# Fitting a helical minibinder to the strands and loops of LptC

A phenylalanine on a strand, with a tyrosine and several basic side chains nearby, marks this site on the LPS export ABC transporter periplasmic protein LptC from a Flavobacteriales bacterium.

Target sequence: MKYIIPLLAVVIMVSGCSNNYVLKQSTINEYQLSFEDINGIQFYNSHDIVLTNYEEVKSDKSTSKGNLNVNFDKQVDQVIIKANTKGRIIKDLGENKYAVSFEPDNTKQLVFGRRAKDDVFHLQAIEWKNGRGKVQYGDKVYFTHAGADECSLRFNLNRRFKENRKTHVAKGNKVK

Starting 78-residue minibinder: DKEEEGRKELEKLMKKLVKAAQKAVDEGNLDDFDDIADEIVEKAYEKFTKAGLEEYVDMFYQFLWILEDELKEYRKEL

Modelled complex:
Amino acid sequence: MKYIIPLLAVVIMVSGCSNNYVLKQSTINEYQLSFEDINGIQFYNSHDIVLTNYEEVKSDKSTSKGNLNVNFDKQVDQVIIKANTKGRIIKDLGENKYAVSFEPDNTKQLVFGRRAKDDVFHLQAIEWKNGRGKVQYGDKVYFTHAGADECSLRFNLNRRFKENRKTHVAKGNKVK
Amino acid sequence: DKEEEGRKELEKLMKKLVKAAQKAVDEGNLDDFDDIADEIVEKAYEKFTKAGLEEYVDMFYQFLWILEDELKEYRKEL
Repeated sequence: MKYIIPLLAVVIMVSGCSNNYVLKQSTINEYQLSFEDINGIQFYNSHDIVLTNYEEVKSDKSTSKGNLNVNFDKQVDQVIIKANTKGRIIKDLGENKYAVSFEPDNTKQLVFGRRAKDDVFHLQAIEWKNGRGKVQYGDKVYFTHAGADECSLRFNLNRRFKENRKTHVAKGNKVK
Repeated sequence: DKEEEGRKELEKLMKKLVKAAQKAVDEGNLDDFDDIADEIVEKAYEKFTKAGLEEYVDMFYQFLWILEDELKEYRKEL
């Protein structure tokens, strides 16, 4: 009796974790998800995404003797997408990349792309330097916090996708 | 106070980067900037990490990136 209870508790914990998936290319392949299917999935970012823009960096390039002028007087412009914010894949960008929106403004989107090492879709940047990324968000360029490329997309597997998976079983080619 | 001292040090290191970048532009030798920037980056990382001001490490790297982009545009015009 004592050993049965601990074993059952372990099984319950493992079963509870099986309903929360991370978006992988293998998931798309296994369930044969079209873009229309993916567009209808509610996603959630796995980690905070913090975007920062320093608008006060200026330089004077008018001559070789010109002065670089850098000013820190204005506030930093910051966008925070907390972990578990509702996100929607709104566009297939090709090359195993998707545009993801966490806001109603469709110009404010981030790119998630497949990482070959683990097959998981991760936050992408125009360029990565020192673990930080440069991204376009709306009409501005922002810089991510360190390790932002760890951010992935989570979703819950629902009954529709399970049934969709089953209905792709070939039904045969009848001869009349 | 710790936060204000950290802000003053951040500003000091950023000004040091700008001064080195301005010298590189003035002399037409952008490679010296890279070496000086590496030293300043190491100092900033150590100081802010030791002080528990990791947010300032992020702010410093973002500033450096913006400055490097400005120098890259200058380099194209040479």

All structures and binding changes here were computed, not measured. Each round mutated the baseline, meaning the best binder so far. Initially, binder helix 3 lay across target Tyr54, Phe143 and the stretch from Glu127 to Lys134, while helix 1 met the loop carrying target Leu68 and Phe72.

## The middle of helix 3

Round 1 tried Met14Ile + Tyr61Ile. Met14, in helix 1, had rested on target Phe72, and Tyr61 on target Asn130 and Arg132. The predicted effect on binding was unfavorable, and the starting design stayed. The variant could not be placed reliably, so lost aromatic packing is only a possible cause.

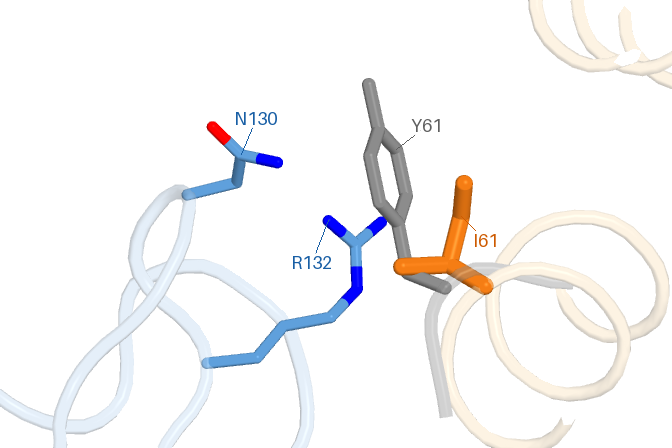
Tyr61Ile beside target Asn130 and Arg132, with the old side chain gray, the new one orange and target residues blue. Only one of the repeated predictions is pictured each time, with dashes for its possible hydrogen bonds; the text counts only contacts that most of the models share.

Round 2 combined Ile36Lys + Glu42Asn + Trp65Phe + Glu70Lys. Only Trp65 had made steady contact, against target Phe143 and the Glu127 to Lys134 stretch. The computed effect was favorable, and all four were kept. Phe65 retained most of that packing, Lys70 reached target Val70, and the helix 2 positions, 36 and 42, stayed uninvolved. A smaller ring may have fitted more easily, though no mutation was isolated.

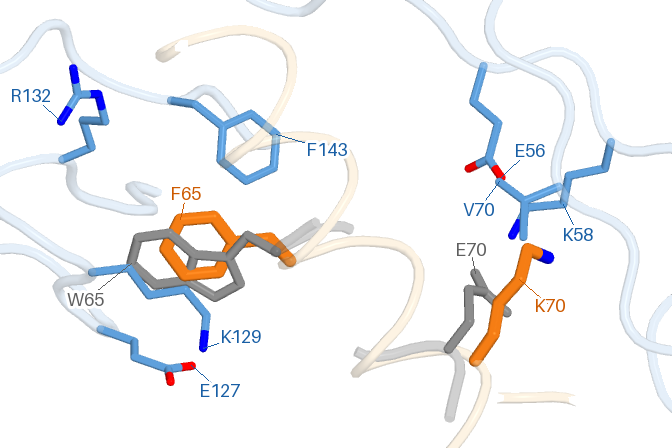
Trp65Phe + Glu70Lys with target Glu56, Val70, Lys129 and Phe143.

Round 3 tried Val18Thr + Gln62Ala. Val18 had grazed target Leu68, while Gln62 hydrogen-bonded to target Asn53 and the Tyr54 backbone and lay against Phe143. The pair appeared to favor modelled binding and was carried forward. Thr18 brushed target Val70, Ala62 sat on target Thr52 and Phe143, and binder Asp58 gained contacts with target His145 and Ala146. The short methyl group perhaps let the helix settle better, outweighing the lost hydrogen bonds.

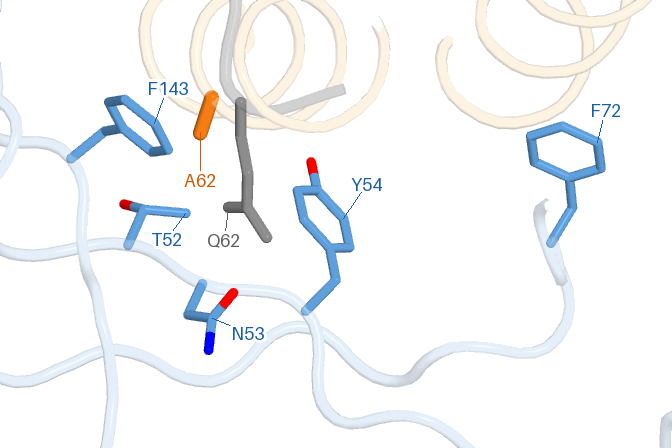
Gln62Ala with target Thr52, Asn53, Tyr54 and Phe143.

Round 4 tested Tyr61Gln + Asp69Gln. Tyr61 had hydrogen-bonded to target Asn130 and leaned on Arg132; Asp69 formed a salt bridge with target Lys134. This binder was predicted to underperform the baseline and was dropped. Gln61 kept only the arginine contact, and the bridge became a neutral hydrogen bond. Either loss could have been responsible.

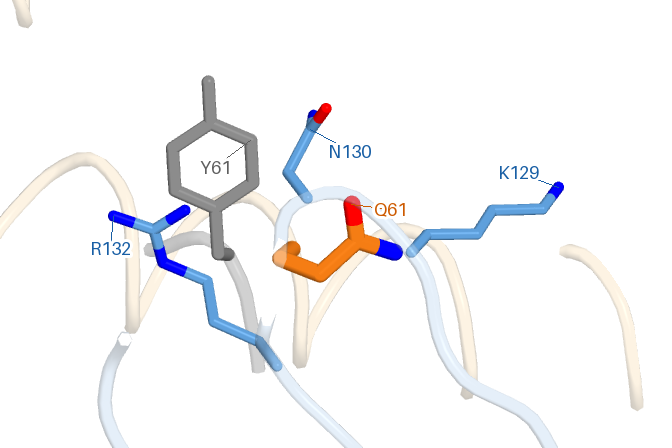
Tyr61Gln with target Lys129, Asn130 and Arg132.

## Around target Arg132, Lys129 and Tyr54

Round 5 introduced Glu54Gln + Val57Ala early in helix 3. Glu54 had no steady partner, and Val57 only skimmed target Arg132. The prediction was favorable, making this the baseline. Both new residues lightly touched that arginine, and Gln54 also brushed target Ala146. Such faint contacts do not explain the gain.

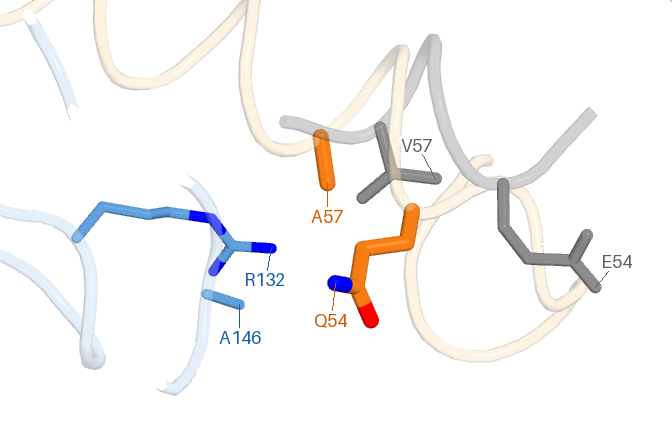
Glu54Gln + Val57Ala with target Arg132 and Ala146.

Round 6 combined Glu4Ala + Ala37Gly + Met59Phe + Leu64Val. The first two positions lacked steady contacts; Met59 had touched target Tyr54, and Leu64 target Lys129. The computed effect was unfavorable, and the set was discarded. Both contacts survived and Phe59 added target Phe72, so they give no clear explanation. Glycine and valine may have made the helices less stable.

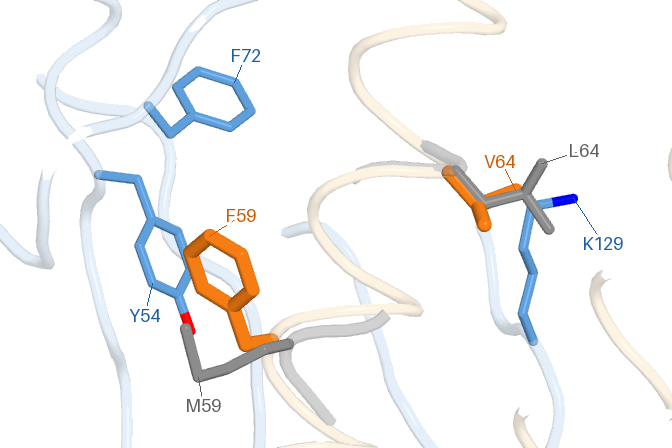
Met59Phe + Leu64Val with target Tyr54, Phe72 and Lys129.

Round 7 tried Ala57Lys + Glu68Val. Ala57 had grazed target Arg132, and Glu68 paired with target Lys129. Together they appeared to strongly disfavor modelled binding, and neither was kept. The binder shifted, Val68 lost steady contact, and Lys57 still grazed the arginine. Removing a salt bridge while adding positive charge probably suited this basic patch poorly.

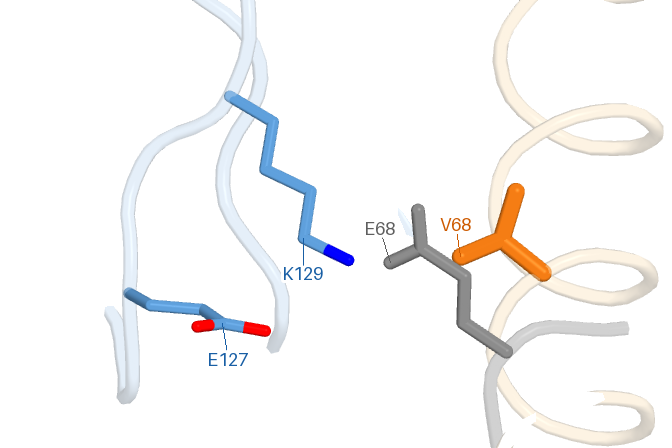
Glu68Val with target Glu127 and Lys129.

Round 8 tested Asp58Trp + Glu68Gln. These acids had formed salt bridges with target Arg132 and Lys129 respectively, and Asp58 also bonded to the target's Ala146 backbone. The variant fell far below the baseline in predicted binding and was dropped. In a shifted pose, Trp58 lay against target Asp48, Val50, Ile80 and Lys82, and Gln68 hydrogen-bonded to target Arg132. The acids had likely helped hold the helix in register.

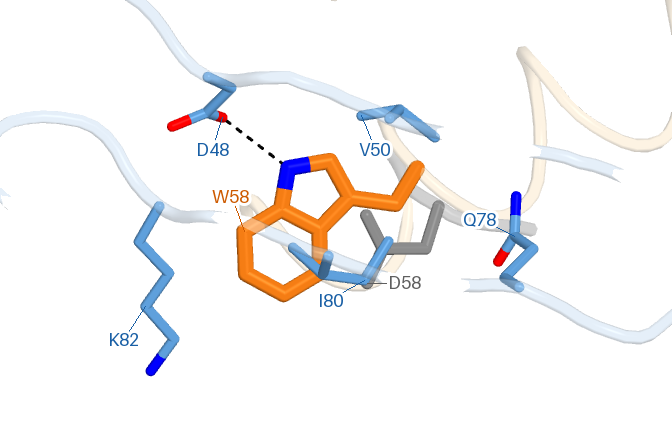
Asp58Trp with target Asp48, Val50, Ile80 and Lys82, the old binder laid onto the new pose.

Round 9 paired Asp32Gly + Met59His. Asp32, in helix 2, had no steady contact, while Met59 rested on target Tyr54. The predicted effect was favorable, and both joined the baseline. Gly32 remained uninvolved, and His59 touched both target Tyr54 and Phe72. Phe59 had done the same in a losing set, so the difference may lie in histidine's smaller, more polar ring or in the accompanying mutations.

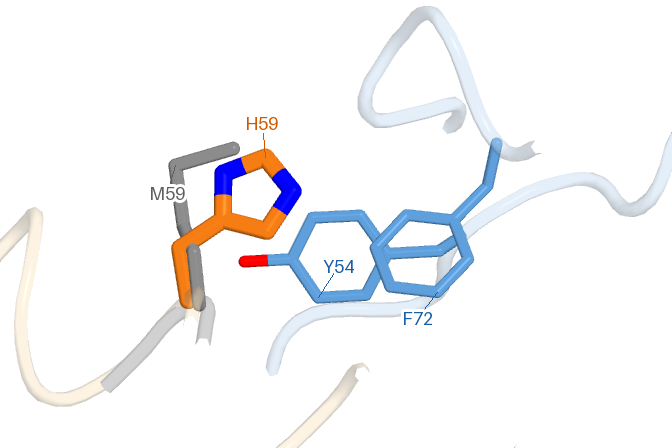
Met59His with target Tyr54 and Phe72.

## Along the contact face of helix 3

Round 10 combined His59Val + Tyr61Glu + Phe63Val + Lys70Leu. The three rings had covered target Tyr54, Val70, Phe72 and the Asn130 region, and Lys70 paired with target Glu56. The computed effect was strongly unfavorable, so the baseline stood. No dependable pose emerged, plausibly because so much ring packing disappeared along with a salt bridge.

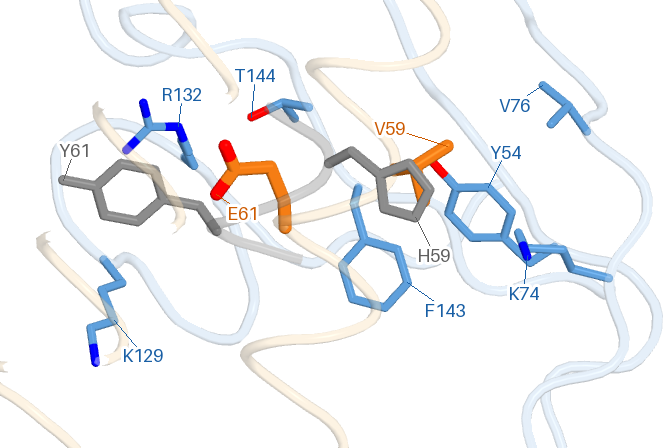
Tyr61Glu + His59Val with target Tyr54, Lys129, Arg132 and Phe143.

Round 11 tried Ala21Leu + Leu64Phe + Asp69Glu + Lys72Trp. Ala21 and Lys72 had skimmed target Leu68 and Glu127 respectively, Leu64 touched target Lys129, and Asp69 paired with target Lys134. The set appeared to strongly disfavor modelled binding and was rejected. Its placement was uncertain, but every side chain grew, so crowding is possible.

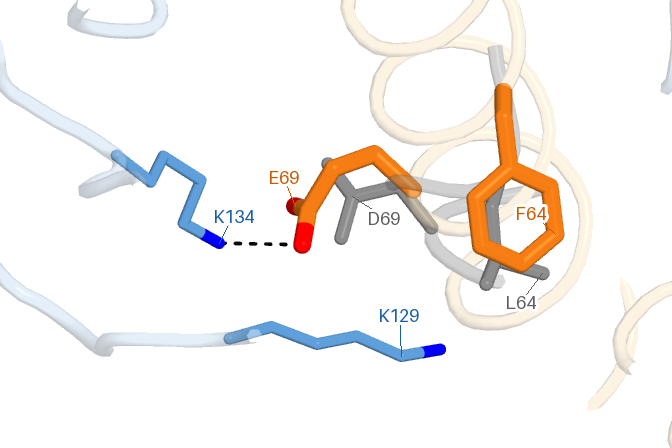
Asp69Glu + Leu64Phe with target Lys129 and Lys134.

Round 12 tested Gln54Lys + Ala62Asp. Gln54 had rested on target Ala146, and Ala62 on target Tyr54 and Phe143. This binder was predicted to trail the baseline by far and was dropped. There was no trustworthy pose to inspect, though burying a carboxylate against aromatic rings would likely be costly.

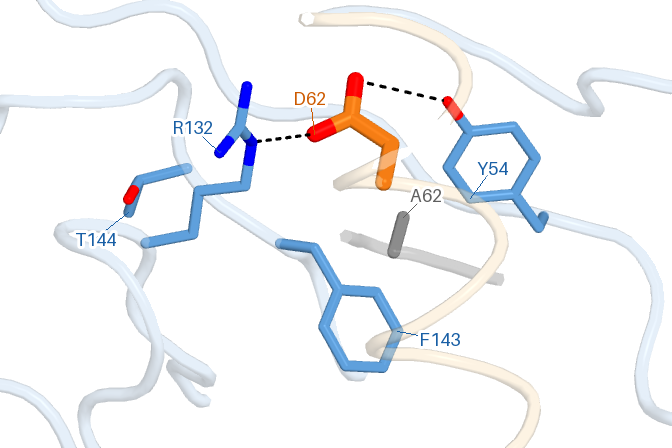
Ala62Asp with target Tyr54, Arg132, Phe143 and Thr144.

Round 13 made Ala21Gln + Ala62Gly, replacing the alanines beside target Leu68 and target Tyr54 and Phe143. The prediction was strongly unfavorable, and both alanines stayed. Again the complex was unresolved. Glycine may have cost both methyl packing and helix stability, although Gln21 could share the blame.

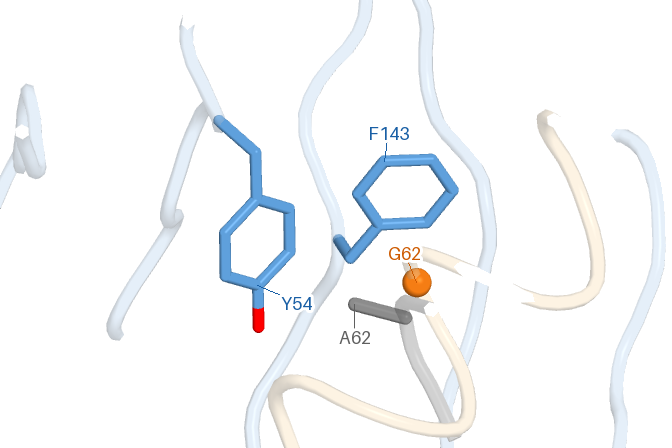
Ala62Gly with target Tyr54 and Phe143.

## The target loops around Leu68 and Ala146

Round 14 tried Gln22Tyr + Asp69Glu. Gln22, in helix 1, had hydrogen-bonded to the backbone of target Gly66 and Leu68, while Asp69 paired with target Lys134. The computed effect was strongly unfavorable, and the pair was discarded. The binder moved, with Tyr22 bonding to target Thr63 and Ser64, and Glu69 sitting near target Glu127 without its bridge. Preserving charge was apparently insufficient, though tyrosine may have driven the shift.

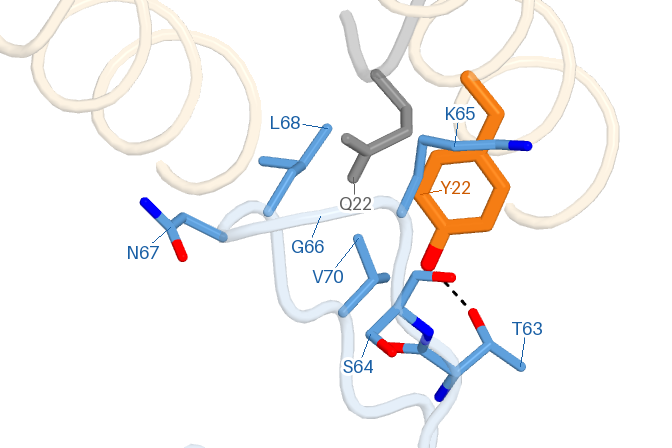
Gln22Tyr with target Thr63, Ser64, Gly66 and Leu68.

Round 15 tested Ala21Ile + Lys70His. Ala21 had grazed target Leu68, and Lys70 bridged to target Glu56 while lying on Val70. The pair appeared to disfavor modelled binding and was not kept. Ile21 made fuller contact with the leucine, but His70 replaced the bridge with a hydrogen bond, and binder Val25, Phe63 and Leu64 lost contacts. Those losses probably outweighed the added packing.

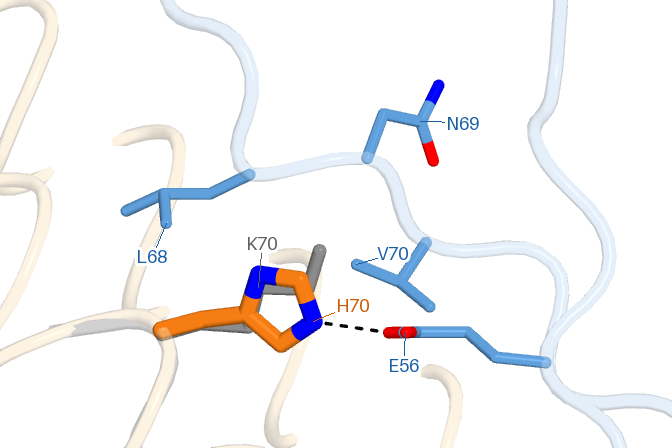
Lys70His with target Glu56, Leu68, Asn69 and Val70.

Round 16 combined Gln54Glu + Ala57Gln + Asp58Ser + Phe63Val. The first three had faced the patch of target Arg132, His145 and Ala146, and Phe63 covered target Val70 and Phe72. The variant was predicted to bind far less well than the baseline and was dropped. It had no reliable placement; losing the Asp58 bridge or the Phe63 ring could account for that.

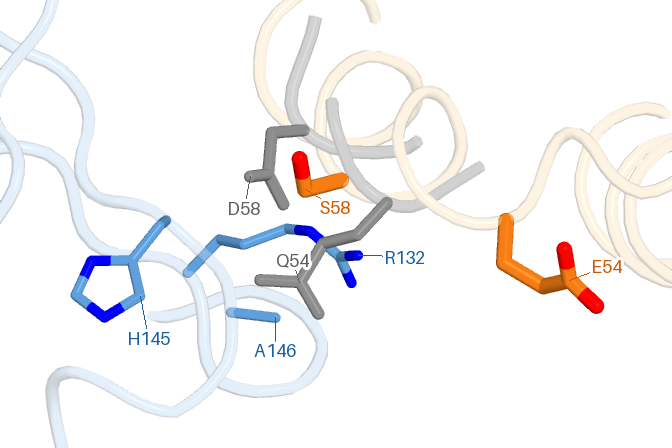
Asp58Ser + Gln54Glu with target Arg132, His145 and Ala146, the variant laid onto the earlier design's pose.

Round 17 tried Phe63Val + Leu64Val. Phe63 had spanned target Val70 and Phe72, and Leu64 lay against target Lys129. The predicted effect was strongly unfavorable, leaving the baseline unchanged. Val64 kept its contact, but Val63 reached only target Phe72. Shorter reach may have hurt, as may adjacent beta-branched residues within a helix.

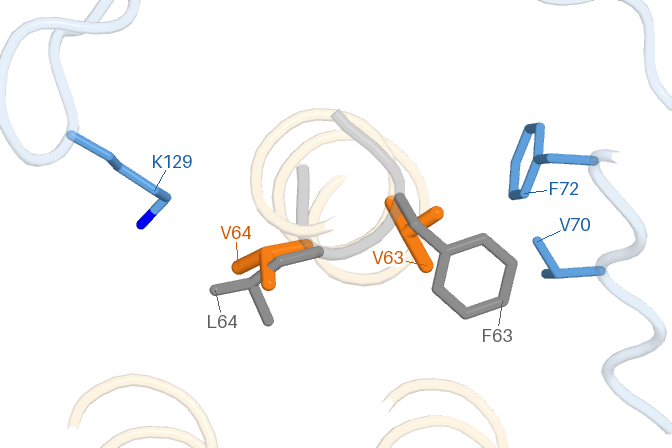
Phe63Val + Leu64Val with target Val70, Phe72 and Lys129.

## The whole interface

The best design came from round 9 and carried the mutations of rounds 2, 3, 5 and 9. Its predicted binding was far better than the start's, with a confidently modelled interface.

Final sequence: DKEEEGRKELEKLMKKLTKAAQKAVDEGNLDGFDDKADEIVNKAYEKFTKAGLQEYADHFYAFLFILEDKLKEYRKEL

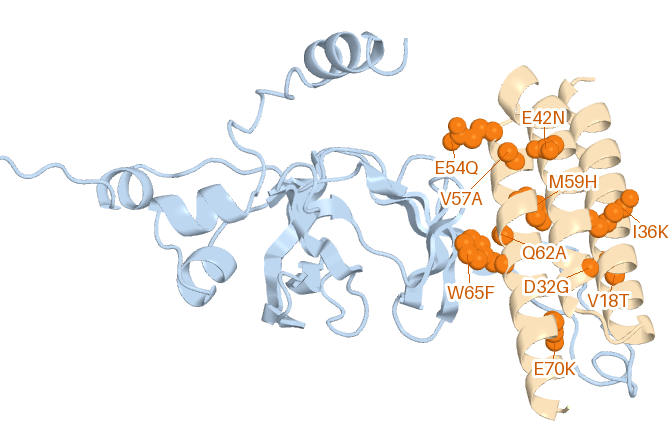
The final complex, with the target pale blue, the binder pale orange and side chains that differ from the start as orange spheres.

Because mutations always came in groups, preferences at single positions remain inferences. The predictions favor a helix with a small Ala62 against target Tyr54 and Phe143, surrounded by rings: His59 on target Tyr54 and Phe72, Tyr61 by target Asn130, Phe63 over target Val70 and Phe72, and Phe65 on target Phe143 and the Glu127 to Lys134 stretch.

Around that core they favor complementary charges, with binder Asp58, Glu68, Asp69 and Lys70 meeting target Arg132, Lys129, Lys134 and Glu56 respectively. On helix 1, they favor a small Ala21 and a Gln22 that bonds to the target's loop backbone. They argue against removing those charges, lengthening Asp69, placing aspartate or glycine at binder position 62, or trading the rings at 61 and 63 for smaller side chains.